Nanobody swaps against a WSC-domain-containing protein from Lentinus tigrinus

The surface this nanobody covers is mostly loop. A stretch rich in leucine, glycine and proline runs through it, with aromatic side chains from the strands and the protein's C-terminal tail nearby. The target is a WSC-domain-containing protein from Lentinus tigrinus, possibly just one domain of it. Every structure and binding effect here comes from computation, not measurement.

Target sequence: MRFTPLTLIALALPVYVYSFDPPTLPFGWTTWYACVVDNPSRVIVDDVITQSSNNTPAACIEHCDAQLYLWAGVEYSNECHCGIGLQPLGPPPQAPVSECDLPCSGDPNLACGGSWRIQIYLCTGLPRCGA

Starting nanobody: QVQLQESGGGLVQAGGSLRLSCAASGTISSFNSVGWYRQAPGKEREFVATIYARDRTYYADSVKGRFTISRDNAKNTVYLQMNSLKPEDTAVYYCAVLKDLRTWDYYWGQGTQVTVSS

The predicted pose of the binder on its target:
Amino acid sequence: MRFTPLTLIALALPVYVYSFDPPTLPFGWTTWYACVVDNPSRVIVDDVITQSSNNTPAACIEHCDAQLYLWAGVEYSNECHCGIGLQPLGPPPQAPVSECDLPCSGDPNLACGGSWRIQIYLCTGLPRCGA
Amino acid sequence: QVQLQESGGGLVQAGGSLRLSCAASGTISSFNSVGWYRQAPGKEREFVATIYARDRTYYADSVKGRFTISRDNAKNTVYLQMNSLKPEDTAVYYCAVLKDLRTWDYYWGQGTQVTVSS
């Protein structure tokens, strides 16, 4: 009788980490909310929505900034949202960052929100963002 | 640290006008909103109007076209012009500054009474 030793090879399964690259934001702009729930009445006040095949956080911010908006948001891959403020009735419901999982139409390595999930940016850098 | 003082409340007949003032002290960030809220007896406090950066304004539906919010940055003061007043506008009016946009915490004034008689 020949005994063959059974070698147990423990295969370490790779931990798949699904993530997007962090965006580079234009000077004076910051990520205000990483991911929040949007709704038909909109989190951004006087929300101006532009659909773009080249949407990224930076491109959207530049578009909003050129129109003198201090608030920008990216949603649903291709939507750029610009506005004058946030709804004053209270903070928008925060969502897990994993729900802002649609790649930007302008760069698939970047996240551009999700279905009814918006990433929100604010101009905070003085003197550019001040009155 | 912002301290707020409302003034200009009083008794007025329906159809009349009042102008409320909110004098602010301390530092107000250019990104905080400054607004007016009101509370009638036995009711929850409700939003009236807010002014954002670059003098952009937002109003509750119940006051659109009748009320106007404005500010004078040199005086660090916000105004609420209330026209065509109705008995339903009777409340204590509060000035509020959104202290921190992350925490949604407000500085509140002491309030000023507005009473609209029929």

Numbering is sequential along each chain and follows no antibody scheme. At the start, the binder's CDR2 lies along target Ile84 to Pro88 and reaches Val45, Leu68 and Leu70. CDR3 meets target Trp32, Tyr33, Trp71 and the loop from Leu86 to Pro91. Each candidate is built on the best design so far, called the template, and compared with it. Swaps always refer to the binder.

1. Y106W, in CDR3, leaves predicted binding about level. Binder Tyr106 hydrogen-bonds to the backbone of target Pro88, whereas tryptophan only grazes that proline. Framework Tyr37 gains contact with target Leu89, perhaps offsetting the loss. The starting design remains the template.

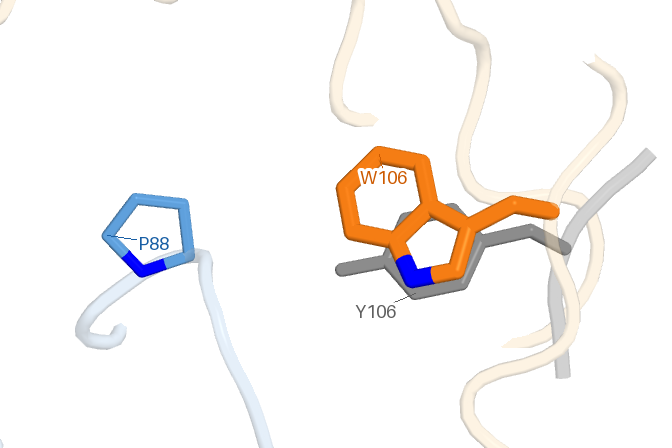
Y106W beside target Pro88, with the old side chain gray, the new one orange and target residues blue. Dashes in these pictures mark polar contacts in a single prediction; the description keeps to bonds found in a majority of the models.

2. Y58H, in CDR2, is predicted to boost binding. The smaller ring keeps target Val45 but gives up tyrosine's contact with Pro88 and hydrogen bond to Gln87. Binder Tyr37 and Tyr106 also lose their bonds to the Pro88 backbone. In return, Tyr37 meets target Leu89, Arg102 bonds to the backbone of target Trp32, and Trp104 reaches target Pro92. The benefit may come from this resettling, since the local contacts do not explain it. This becomes the template.

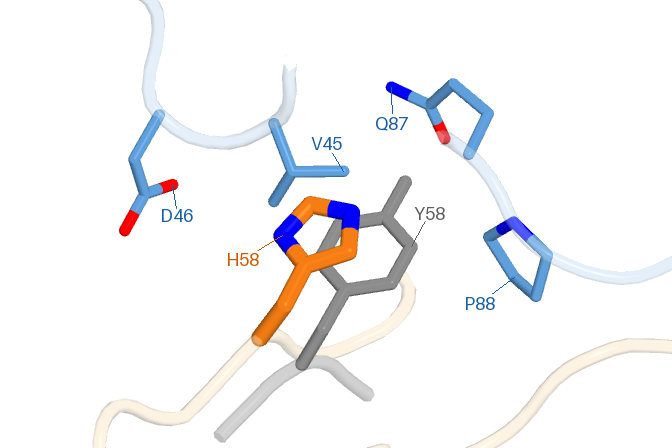
Y58H with target Val45, Asp46, Gln87 and Pro88.

3. R56I + R102I + W104M scores far below the template, and no reliable binding arrangement emerges. In the template, CDR2 Arg56 rests against target Ile84 and CDR3 Arg102 engages Trp32. Binder Trp104 hydrogen-bonds to target Tyr33 while covering Leu86, Pro88, Gly90, Pro91 and Pro92. The replacements are hydrophobic but cannot donate side-chain hydrogen bonds. Their individual effects cannot be separated.

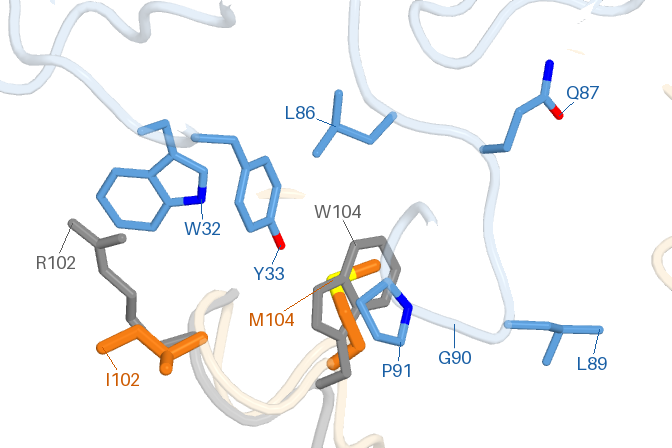
W104M and R102I laid onto the template's pose, near target Trp32, Tyr33 and Leu86.

4. R102I + W104F gives much weaker predicted binding. Ile102 loses target Trp32 and merely brushes Pro91. Phe104 retains target Leu86, Gly90 and Pro91, but loses Pro88, Pro92 and the bond to Tyr33. Phenylalanine lacks tryptophan's breadth and ring NH, a plausible cause, although the accompanying swap clouds the attribution.

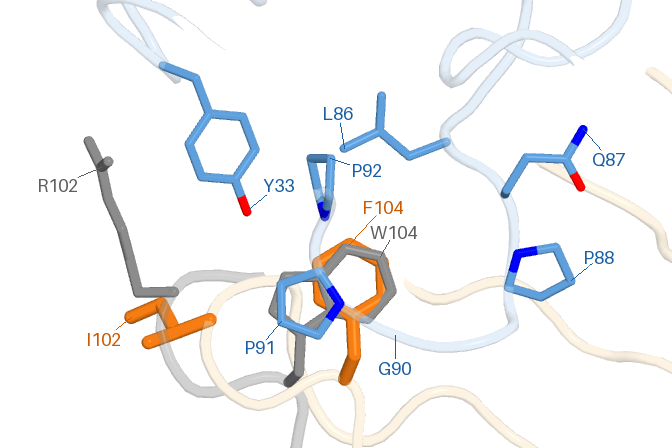
W104F and R102I near target Tyr33, Leu86, Pro88 and Pro91.

5. W104G is predicted to diminish binding sharply. Glycine makes only glancing contact with target Gly90 and Pro91, and the Tyr33 bond disappears. This swap isolates the position. Proline rings stack well against aromatic faces, so removing the indole probably leaves this loop without its main partner.

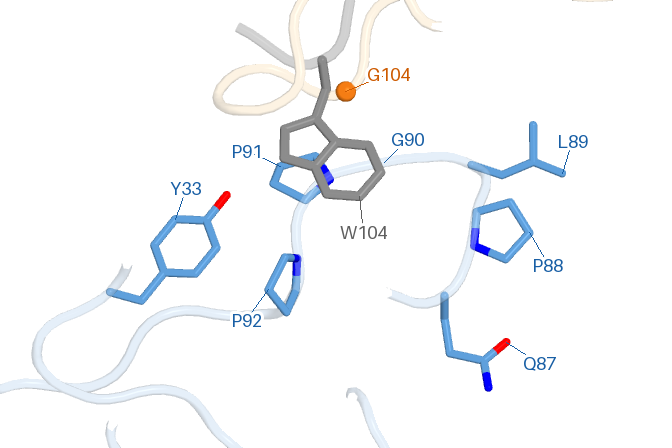
W104G with target Tyr33 and the loop from Gln87 to Pro92.

6. T50S, in CDR2, scores about even with the template, which stays. Binder Thr50 only skims target Pro88, and serine has no steady contact. Binder Arg54 also loses its bond to the backbone of target Arg128. Threonine's extra methyl group seems to contribute little.

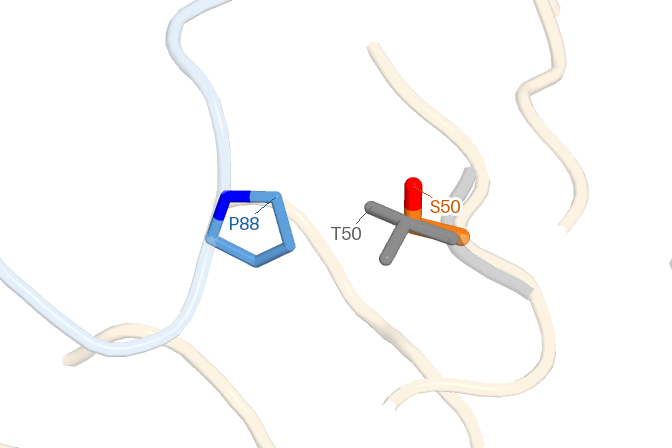
T50S beside target Pro88.

7. R102L + W104G makes predicted binding far weaker, with no dependable placement on the target. The pair removes the side chains that engaged target Trp32, Tyr33 and the proline loop. Gly104 alone was already costly, so little can be inferred about Leu102 except that it offers no rescue.

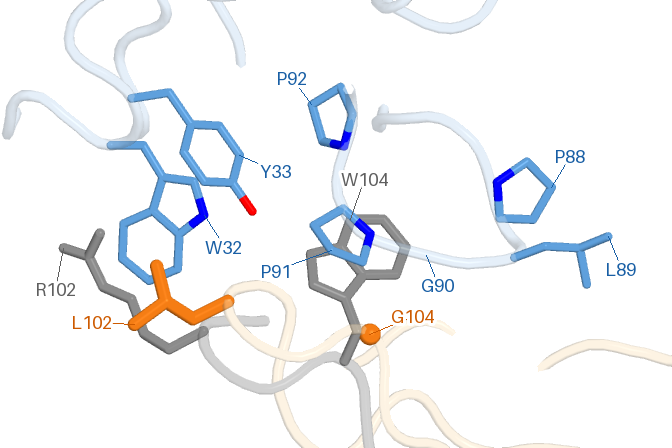
W104G and R102L near target Trp32, Tyr33 and Pro88 to Pro92.

8. W104D scores far below the template, and the complex cannot be modelled with confidence. Aspartate is short and charged, a poor match for the nonpolar leucine and proline surface that tryptophan covers. Being able to form hydrogen bonds is apparently not enough here.

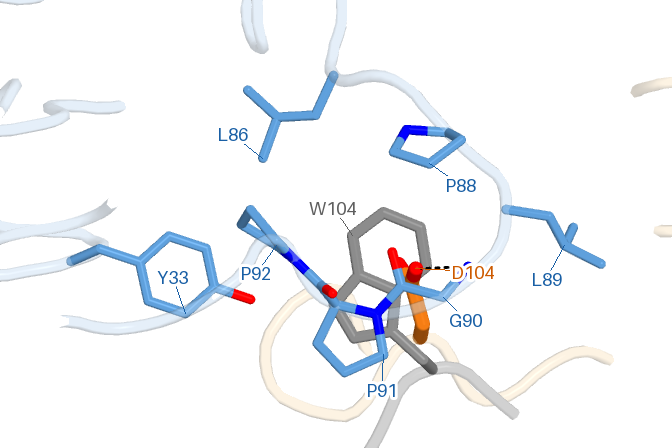
W104D with target Tyr33, Leu86 and Pro88 to Pro92.

9. F31L + R102I is predicted to boost binding. In CDR1, Phe31 has no steady contact in the template, and leucine lightly touches target Leu70 and Cys129. Ile102 gives up arginine's backbone bond and only grazes target Trp32, while binder Trp104 loses Pro92. These contacts do not account for the gain, and neither swap can take sole credit. Ile102 is at least acceptable here, which points toward position 104 as the trouble in candidate 4. Both swaps enter the template.

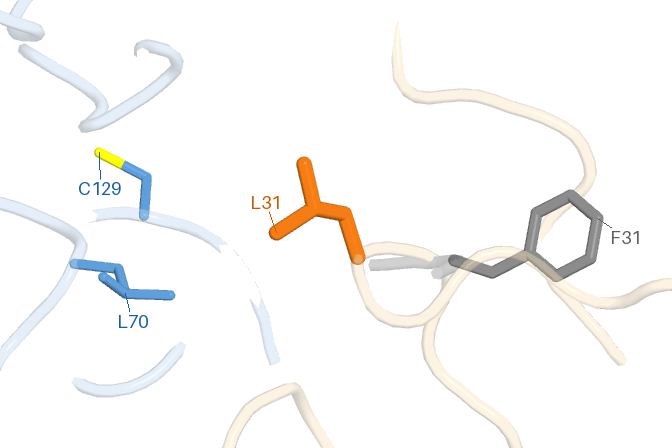
F31L with target Leu70 and Cys129.

10. Y52D + R54H, both in CDR2, gives much weaker predicted binding and no trustworthy docked structure. In the template, Tyr52 covers target Val45, Ile84 and Gly85 and bonds to the Leu86 backbone. Arg54 lies against target Leu70 and bonds to the backbones of Leu68 and Arg128. Aspartate probably cannot replace the ring's coverage, nor histidine the arginine's reach, and either could be responsible.

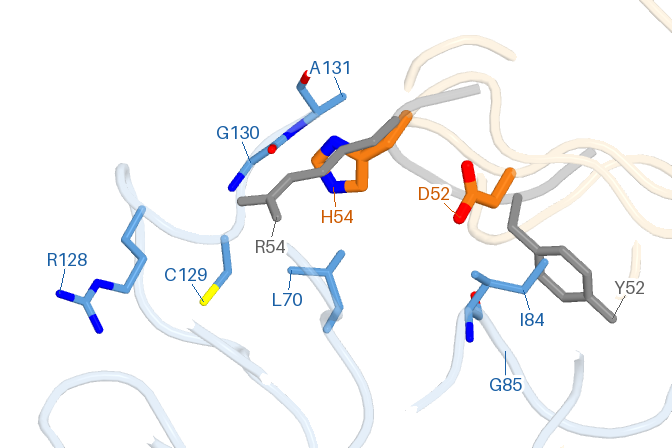
Y52D and R54H laid onto the template's pose, near target Leu70, Ile84, Gly85 and Arg128.

11. V34A + L101Y + Y106N scores above the template. Position 34, in CDR1, has no steady target contact before or after. In CDR3, Tyr101 keeps leucine's contacts with target Trp32 and Trp71 and adds Leu86, as suits a larger ring among aromatic neighbours. Tyr106, which by now leans on target Leu89 and bonds to its backbone, gives way to an asparagine bonded to the Pro88 backbone. Elsewhere, binder Arg54 gains a bond to the target Gly130 backbone, His58 meets Asp46, and Leu98 contacts Pro88 as framework Phe47 leaves it. No swap is isolated, and all three carry forward.

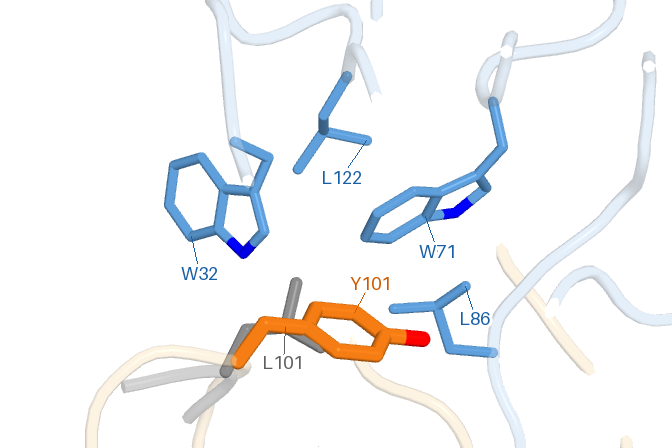
L101Y with target Trp32, Trp71, Leu86 and Leu122.

12. L31Q + Y52S + R54L is predicted to diminish binding greatly, leaving the nanobody's position uncertain. Leu31 only brushes target Cys129 in the template, so the CDR2 swaps are likelier causes. Serine lacks the ring that covers target Ile84 and Gly85, and leucine's side chain cannot bond to the backbones of Leu68, Arg128 and Gly130.

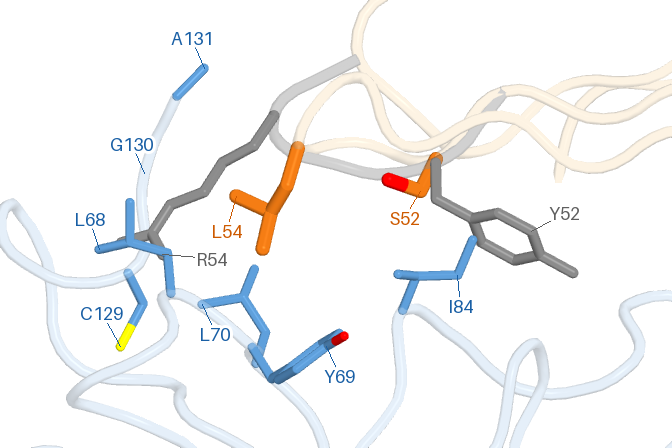
R54L and Y52S laid onto the template's pose, near target Leu68, Leu70, Ile84 and Gly130.

13. N106R makes predicted binding much weaker. Arginine preserves the bond to the target Pro88 backbone, but binder Leu98 loses Pro88 as Phe47 regains it. Binder His58 also loses its contact and hydrogen bond with target Asp46. The long, charged side chain may displace its neighbours, so keeping the local bond does not suffice.

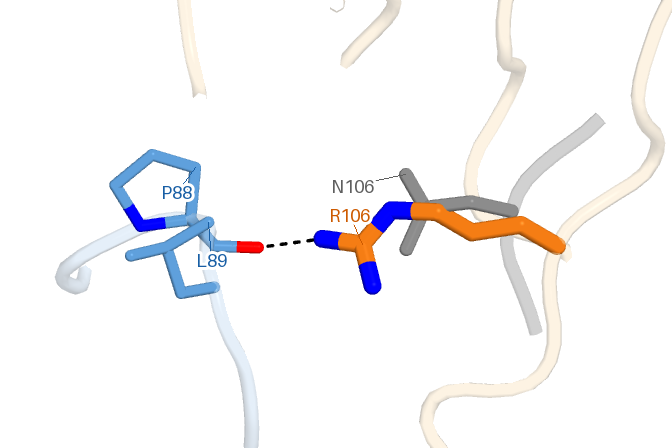
N106R with target Pro88 and Leu89.

14. R56K scores far below the template despite conserving the charge. Lysine touches target Leu68 and Ile84 but lacks arginine's bond to the Leu68 backbone. Binder Tyr52 loses target Val45 and its Leu86 bond, and Arg54 loses its Leu68 bond. New contacts, including binder Ala53 against target Leu70 and a salt bridge from Arg54 to target Asp65, do not compensate. Arginine's flat guanidinium group may help hold CDR2 in register.

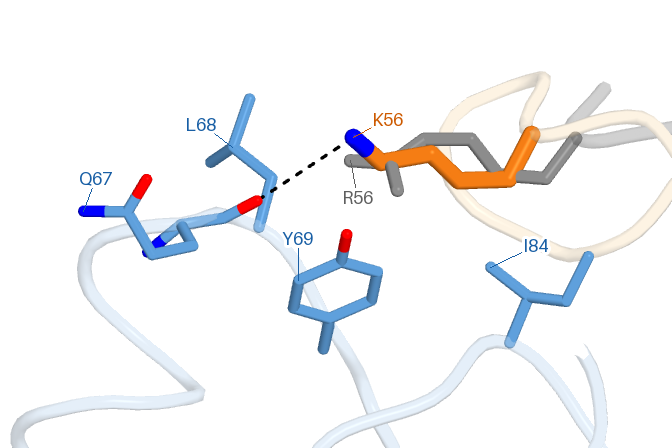
R56K with target Gln67, Leu68, Tyr69 and Ile84.

15. R54L + R56V gives far weaker predicted binding, without a credible bound arrangement. Hydrophobic replacements might suit target Leu70 and Ile84, but neither side chain can reproduce the arginines' bonds to the target backbone. Exposed carbonyls here probably need donors with a long reach.

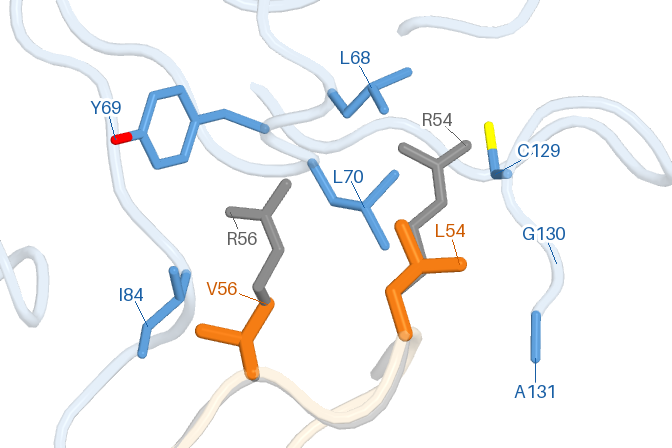
R54L and R56V laid onto the template's pose, near target Leu68, Leu70, Ile84 and Gly130.

16. L98I, in CDR3, is predicted to diminish binding steeply. Leucine sits against target Pro88, while its isomer only skims Leu89. Binder Asn106 loses its Pro88 bond and Arg54 its Gly130 bond. Branching closer to the backbone may spoil the fit, suggesting that shape matters as well as hydrophobicity.

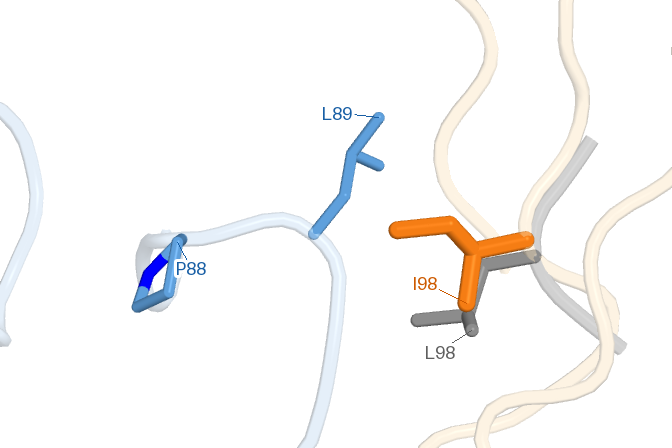
L98I with target Pro88 and Leu89.

17. R56S + Y101L scores far below the template and yields no convincing complex. Serine probably cannot span target Leu68 and Ile84, and leucine removes the ring lying against Trp32, Trp71 and Leu86. Earlier templates tolerated Leu101, whereas even lysine was costly at position 56, so R56S is the stronger suspect.

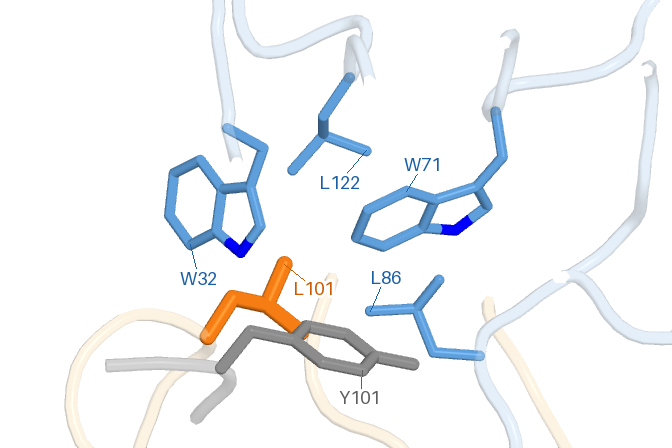
Y101L with target Trp32, Trp71, Leu86 and Leu122.

The best design overall is candidate 11, carrying F31L + V34A + Y58H + L101Y + R102I + Y106N. Its predicted binding is far stronger than the starting design's, and its interface is modelled with confidence.

Final nanobody: QVQLQESGGGLVQAGGSLRLSCAASGTISSLNSAGWYRQAPGKEREFVATIYARDRTHYADSVKGRFTISRDNAKNTVYLQMNSLKPEDTAVYYCAVLKDYITWDNYWGQGTQVTVSS

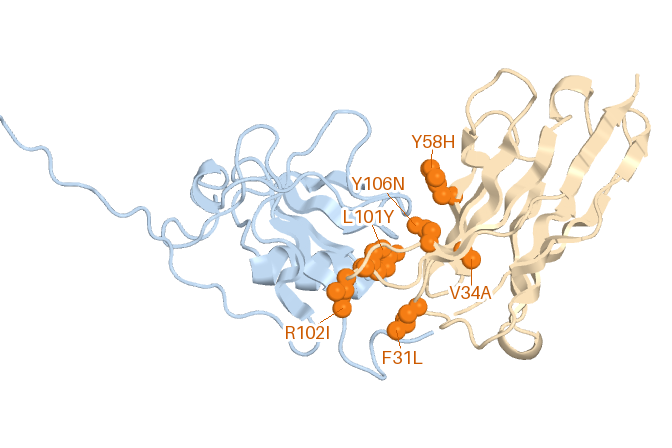
The whole final complex, with the target pale blue, the binder pale orange and the side chains that differ from the start as orange spheres.

The predictions favor a binder that covers this target's nonpolar patches while hydrogen-bonding to its exposed loop backbone. In CDR3, they favor tryptophan at 104 for the proline loop and Tyr33, and leucine at 98 against Pro88. Tyrosine at 101, against Trp32, Trp71 and Leu86, and a compact asparagine at 106 also fit, though both arrived in a combined change. In CDR2, they favor arginine at 56 for Leu68 and Ile84, and histidine at 58 beside Val45 and Asp46. Tyr52 over Ile84 and Gly85, and Arg54 reaching Leu68 and the tail, look worth keeping, although neither was tested alone. Positions 31, 50 and 102 appear more forgiving.

The predictions argue against small or charged residues at 104, arginine at 106, and short or purely hydrophobic replacements for the CDR2 arginines. Even conservative swaps, such as lysine at 56 or isoleucine at 98, are best avoided.